The starting design is an 83-residue helical minibinder that rests its first and third helices against a MoaD/ThiS family protein from Myxococcia.

Target sequence: MKVTVELFGPQRERAGQGRLVLELPAGATVADAIRGAGLVDRVDLWVLVDGRRATRDSALADGARLTFFSPVGGG

Starting design: SEELFRRVVEVAGSAIHRKLRRLRRKRGPEALMTRRRFERIVRRAIRKVGVRDPEVARRAYRLILAFAGEDISENEEAEEEDQ

Modelled complex:
Amino acid sequence: MKVTVELFGPQRERAGQGRLVLELPAGATVADAIRGAGLVDRVDLWVLVDGRRATRDSALADGARLTFFSPVGGG
Amino acid sequence: SEELFRRVVEVAGSAIHRKLRRLRRKRGPEALMTRRRFERIVRRAIRKVGVRDPEVARRAYRLILAFAGEDISENEEAEEEDQ
């Protein structure tokens, strides 16, 4: 399945654009998307799925739109 | 524009995150930000970035609220805190 991820964050964001498409296994969760986006180590990540606050174990549907905010954590 | 929108979200989101960490360090992990302080931070970010289009400002506000809404006092007990 494919999902779109939009990333917001200060100077730690790669590429500066902060948008990517991930291919995930069927039945994937938000946690899988965090891993695919390279954000596993972010402890203060805010997550929306289709505009609504979600948790790491929330299930994703094909074509879901995820928005992550990665603030500068414990720097 | 999309660039200004994104910039406001980043500036405001970072400021809110810093404030929440400070509050929770001082008052405990369950501390919440007042709505008035949240709105002040967002409004200050809009001004700092230079957003003049009200629709861009409202779009940024809604997204930031969607992110941080559970960290704001939502009910009648968490009203205005004067400056």

Binder residues F5, R6, V9 and L63 gather around target F8, while binder F67 lies across strands that include target W46, L48 and F69. Salt bridges join binder R6 to target E6 and binder D71 to target R53. All structures, and all verdicts on whether binding improves, worsens or holds, are computed rather than measured. Each design derives from the best one so far, called the baseline.

The first edit, R6L in helix 1, underperforms the starting design in silico. Leucine still touches target F8 but cannot reproduce the arginine's salt bridge to target E6 or its hydrogen bond to the backbone of target L7. Nonpolar contact alone appears insufficient here, and R6 stays.

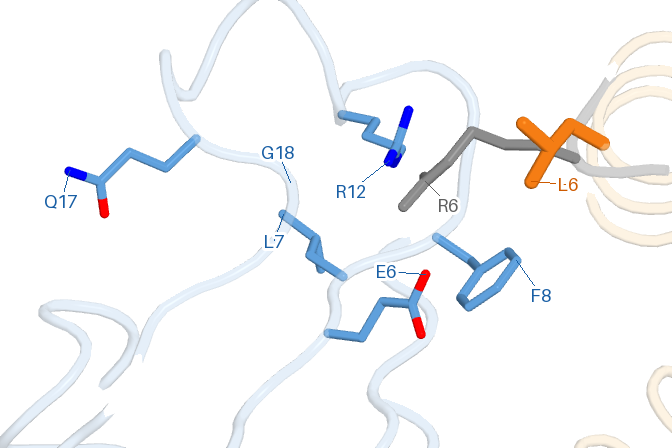
R6L near target E6, L7 and F8, with the old side chain gray, the new one orange and target residues blue. Here and below, any dashes link polar atoms that lie close in one sampled model; some don't hold up in repeat predictions, and the text doesn't count them.

F38M, in helix 2, leaves predicted binding about the same. Neither side chain makes steady contact with the target, which may explain the indifference. Elsewhere, target R12 gains a salt bridge with binder E10 but also nears the like-charged binder R6. The edit is not kept.

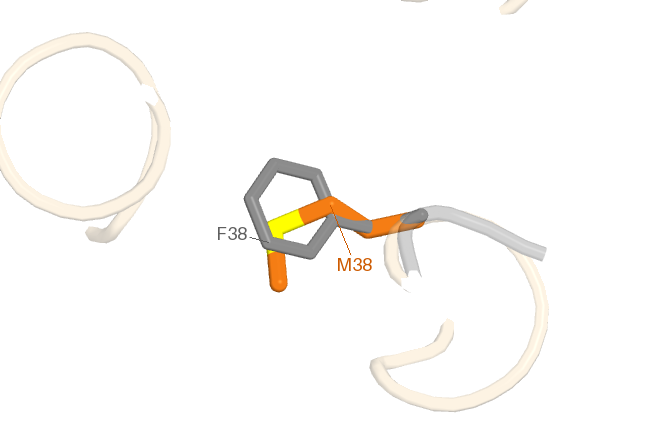
F38M, with no target residue close enough to be drawn.

S14N+H17A+I64L+A68L is favored by the calculation and becomes the baseline. In helix 1, S14 only grazes target F69, whereas N14 lies against target V72 and hydrogen-bonds to its backbone. A17 gives up the histidine's hydrogen bond to target D44, keeps target P71 and adds target W46. In helix 3, L68 settles against the same tryptophan, while position 64 remains without a steady contact. Better coverage of the indole ring and the new backbone bond are plausible contributors, but no single edit can be credited.

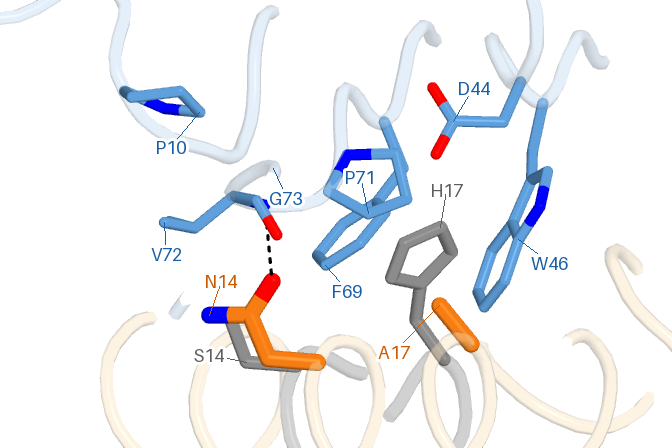
H17A and S14N near target D44, W46, F69, P71 and V72.

R6Q+V9W+G69W+E70D is predicted to weaken binding greatly and is discarded. No reliable bound arrangement emerges, so the new contacts are unknown. In the baseline, binder V9 fits against target F8 and F69, where tryptophan may be too large. The other edits alter neighbors of target F8 and R53 and could also contribute.

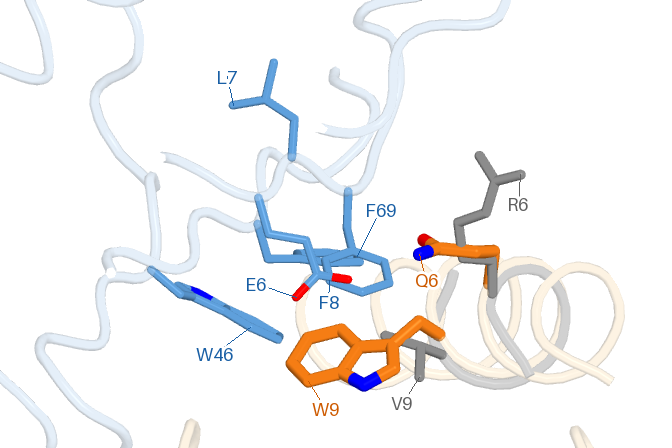
R6Q and V9W laid onto the baseline pose, near target E6, F8 and F69.

The calculation strongly disfavors E10A+L63I+A66R+E70Q, which it cannot place on the target with confidence. The replaced residues touch target G9, F8, L48 and R53, respectively, and alanine cannot supply the side-chain hydrogen bonding available to binder E10. With so much changed, the cause remains unresolved, and the baseline stands.

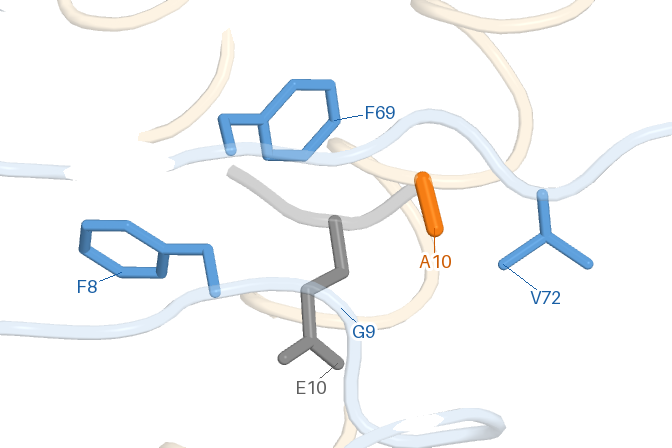
E10A near target F8, G9, F69 and V72.

With F5Y, the design performs about as well as the baseline in silico. Either ring rests on target F8, suggesting that this helix 1 site accommodates the extra hydroxyl without profiting from it. Phenylalanine is retained.

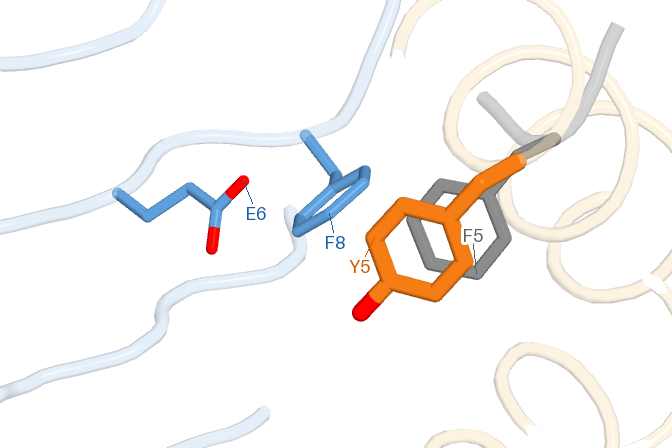
F5Y beside target E6 and F8.

F5E+E10V+N14I+A66Y underperforms by a wide margin in silico, yields no trustworthy complex and is dropped. It puts a charge where an aromatic ring meets target F8, and a bulky ring where alanine meets target L48. It also replaces the polar residues that bond to the backbone of target G9 and V72. Any of these could be costly.

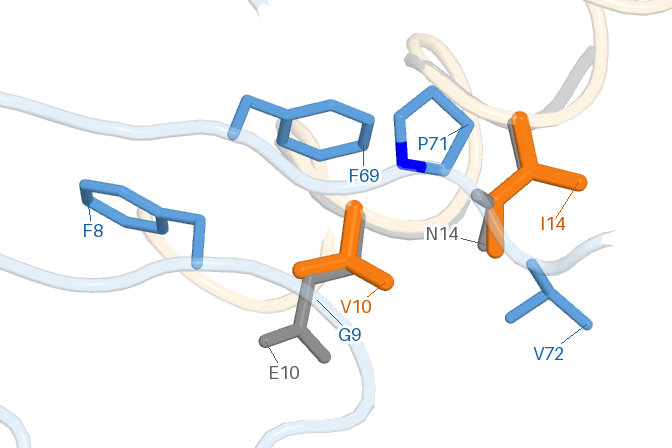
E10V and N14I laid onto the baseline pose, near target G9, F69 and V72.

E10N, in helix 1, is predicted to strengthen binding and is carried forward. Asparagine preserves the glutamate's hydrogen bond to the backbone of target G9 and adds bonds to the backbone of target P10 and to target E13. A short, neutral amide can donate as well as accept hydrogen bonds, which probably suits this loop better than a carboxylate does. Binder N14 now also bonds to the backbone of target G9 and touches target F69, while binder F67 regains its starting contact with target F68.

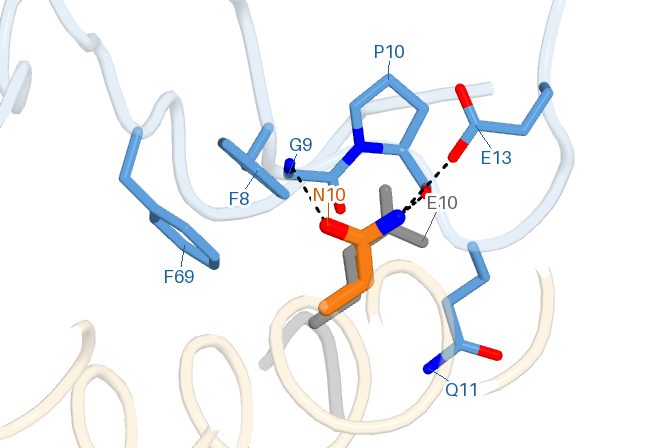
E10N beside target G9, P10, Q11 and E13.

Against this new baseline, F5Y+N10E+A66R+E70F is heavily disfavored by the calculation and is not adopted. Binder Y5, R66 and F70 still meet target F8, L48 and R53, respectively, but position 10 loses its hydrogen bonds to the loop, and binder N14 loses target G9 and F69. Undoing E10N probably explains part of the decline, though the larger side chains in helix 3 may add to it.

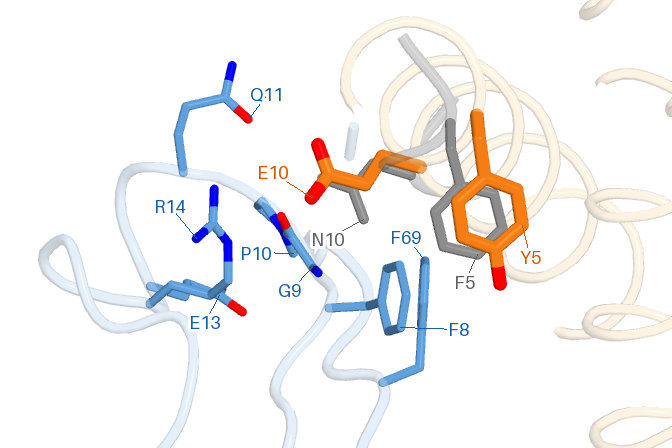
N10E and F5Y near target F8, G9, P10 and E13.

F5V sharply weakens predicted binding. Valine makes no steady contact with the target, apparently being too short to reach target F8. Farther along the helix, binder N10 loses its bond to target P10, and binder N14 loses target G9 and F69. Since tyrosine is tolerated, the position seems to need a large ring, and F5 stays.

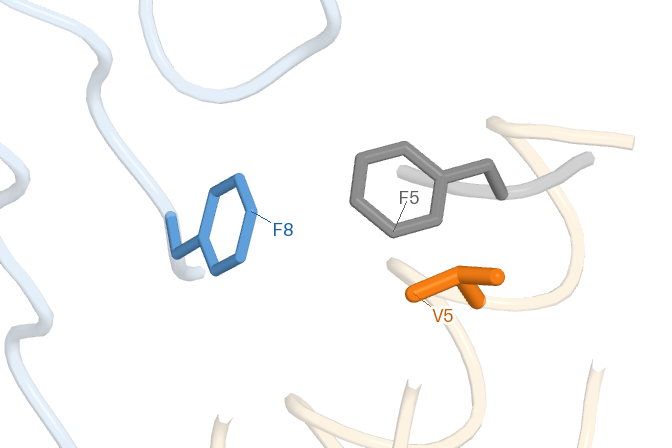
F5V beside target F8.

N10E+F38M+A66R+D71K underperforms in silico and is set aside. Binder E10 bonds to the backbone of target G9 and pairs with target R12, but lacks the asparagine's bonds to target P10 and E13. Binder K71 forfeits the salt bridge to target R53, while R66 still touches target L48 and M38 has no steady contact. The lost polar interactions are likely causes, although their effects cannot be separated.

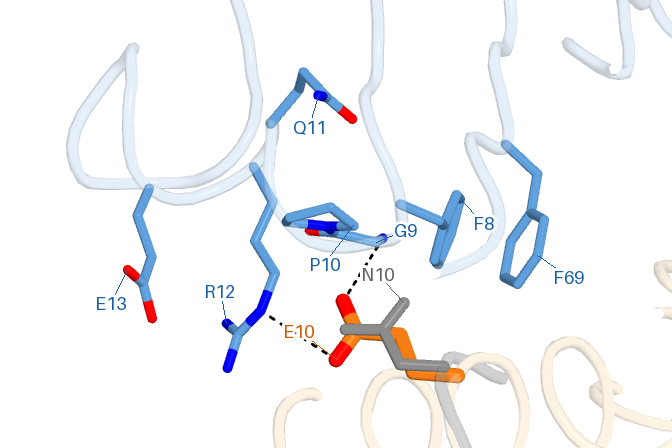
N10E near target G9, P10, R12 and E13.

For R6Y+G13Y+N14S+D71I, the prediction is much weaker binding, so the baseline holds. The binder shifts, with its Y6 against target F8, G9, P10 and F69, and its Y13 against target W46 and P71. The salt bridges of binder R6 and D71 disappear, as do the bonds from binder N14 to the target backbone, and binder V9 leaves target F8. The added aromatic contact apparently fails to compensate.

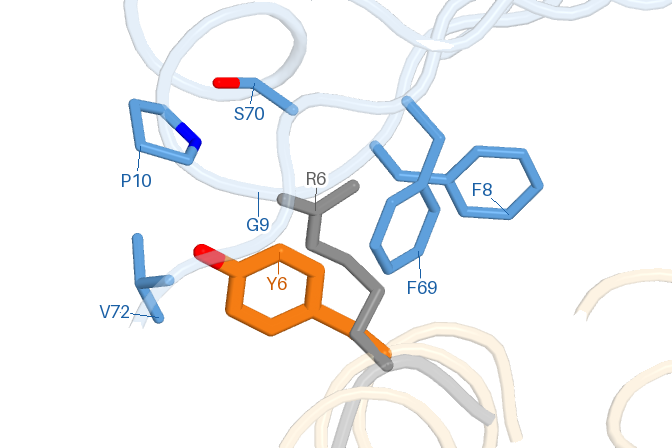
R6Y near target F8, G9, P10 and F69, with the baseline binder laid onto the new pose.

D71E, in helix 3, is disfavored by the calculation. The salt bridge to target R53 survives, so the local contact does not explain the result. Binder N10 loses its bond to target P10, and binder N14 loses target G9 and F69, hinting that the longer acid subtly alters how the binder sits. Aspartate remains.

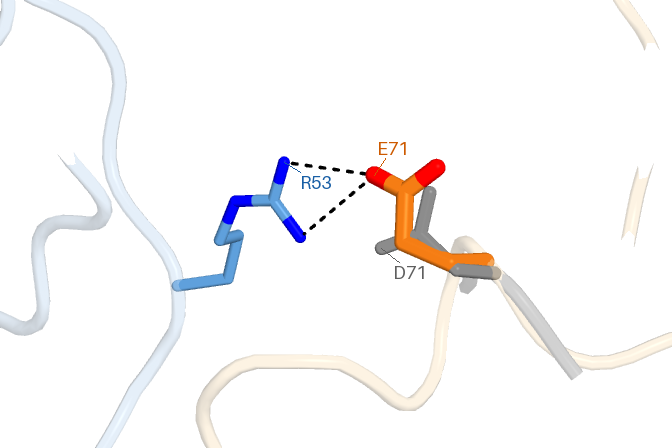
D71E beside target R53.

The N14M design underperforms the baseline in silico. Methionine touches target P10, but gives up target F69 and the hydrogen bonds to the backbone of target G9 and V72. Binder N10 also loses its bond to target P10. Exposed loop backbone seems better served by an amide, and N14 is kept.

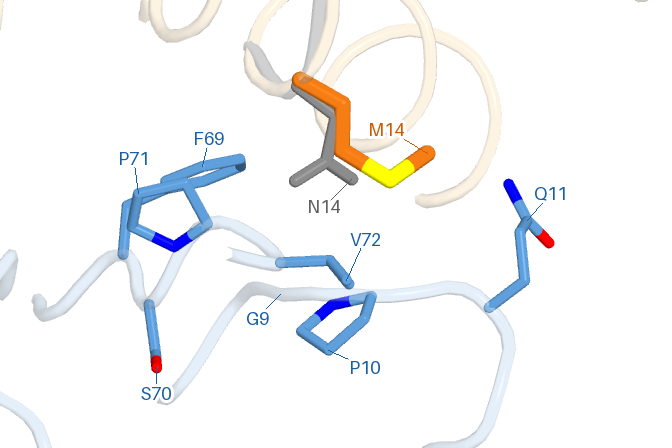
N14M near target G9, P10, F69 and V72.

F5Y+V9A+I16P+L63I is predicted to bind far more weakly and is rejected, with no dependable complex to inspect. Proline may disrupt helix 1 where binder I16 meets target W46, and the edits at binder positions 9 and 63 reshape the cluster around target F8. F5Y, roughly neutral alone on an earlier baseline, is the least likely cause.

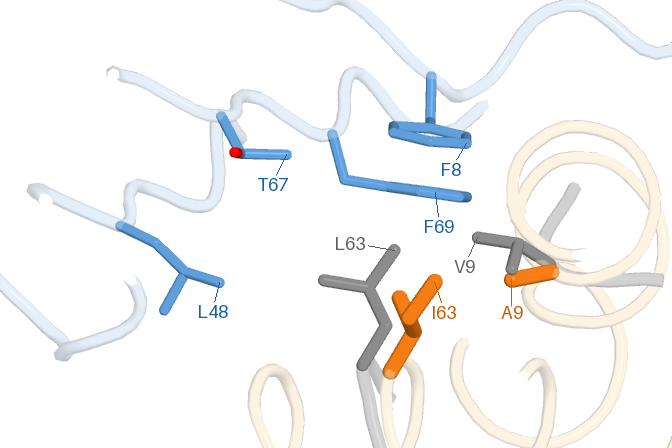
L63I and V9A laid onto the baseline pose, near target F8, L48, T67 and F69.

R6K falls far below the baseline in the calculation. Lysine keeps the positive charge and the contact with target F8, yet loses the salt bridges to target E6 and E13 and the bond to the backbone of target L7. Binder N10 and N14 lose some loop bonds too. Together with R6L, this suggests a need for arginine's reach and branched hydrogen-bonding group, and R6 is retained.

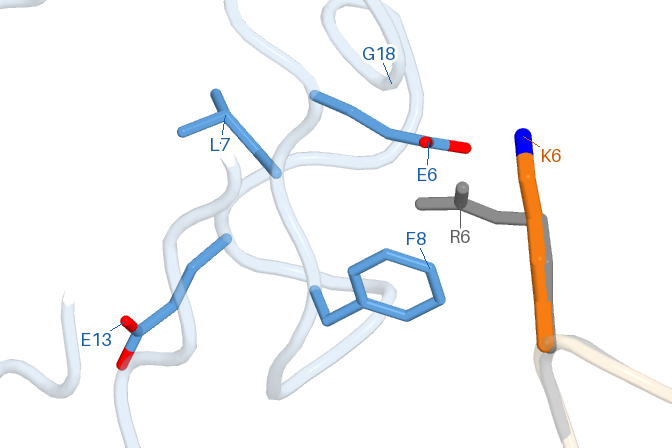
R6K near target E6, L7, F8 and E13.

L63P is strongly disfavored in silico and is not kept. Leucine contacts target F8 from helix 3, whereas the proline variant cannot be positioned reliably. Lacking a backbone amide hydrogen, proline probably distorts the helix as well as removing nonpolar surface.

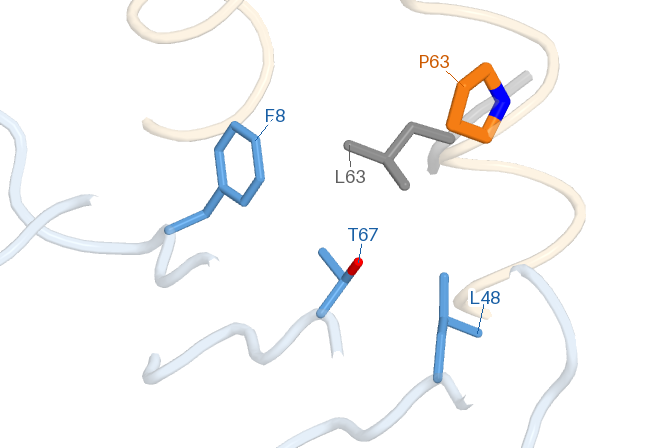
L63P laid onto the baseline pose, near target F8, L48 and T67.

The best design overall is therefore E10N+S14N+H17A+I64L+A68L. It far outperforms the starting design in silico, and its interface is predicted with confidence.

Final design: SEELFRRVVNVAGNAIARKLRRLRRKRGPEALMTRRRFERIVRRAIRKVGVRDPEVARRAYRLLLAFLGEDISENEEAEEEDQ

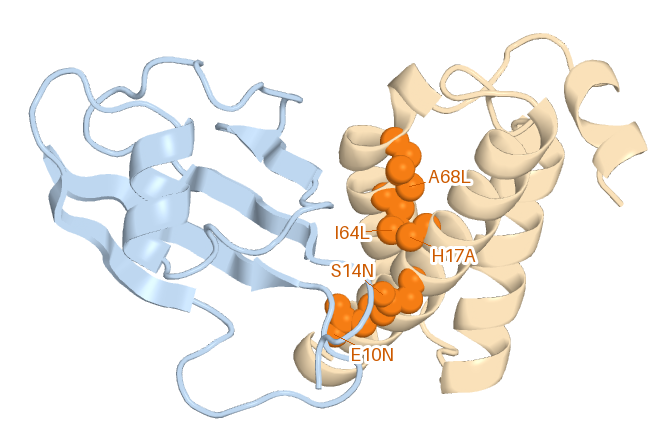
The final complex, with the target pale blue, the binder pale orange and side chains that differ from the start as orange spheres.

For this target, the predictions favor a binder that surrounds target F8 with an aromatic ring at position 5, supported by aliphatic V9 and L63. In the modelled complex, binder I16, A17 and L68 cover target W46, and binder F67 spans the neighboring strands, although none of these is tested alone.

The polar preferences are specific. The calculation favors arginine at binder position 6 for target E6, E13 and the L7 backbone, asparagines at 10 and 14 for the backbone of target G9, P10 and V72, and aspartate at 71 for target R53. It disfavors shrinking position 5 to valine, making position 6 or 14 nonpolar, and placing proline in the contacting helices. Even the charge-preserving edits R6K and D71E are predicted to weaken binding, so side-chain length and shape appear to matter alongside charge.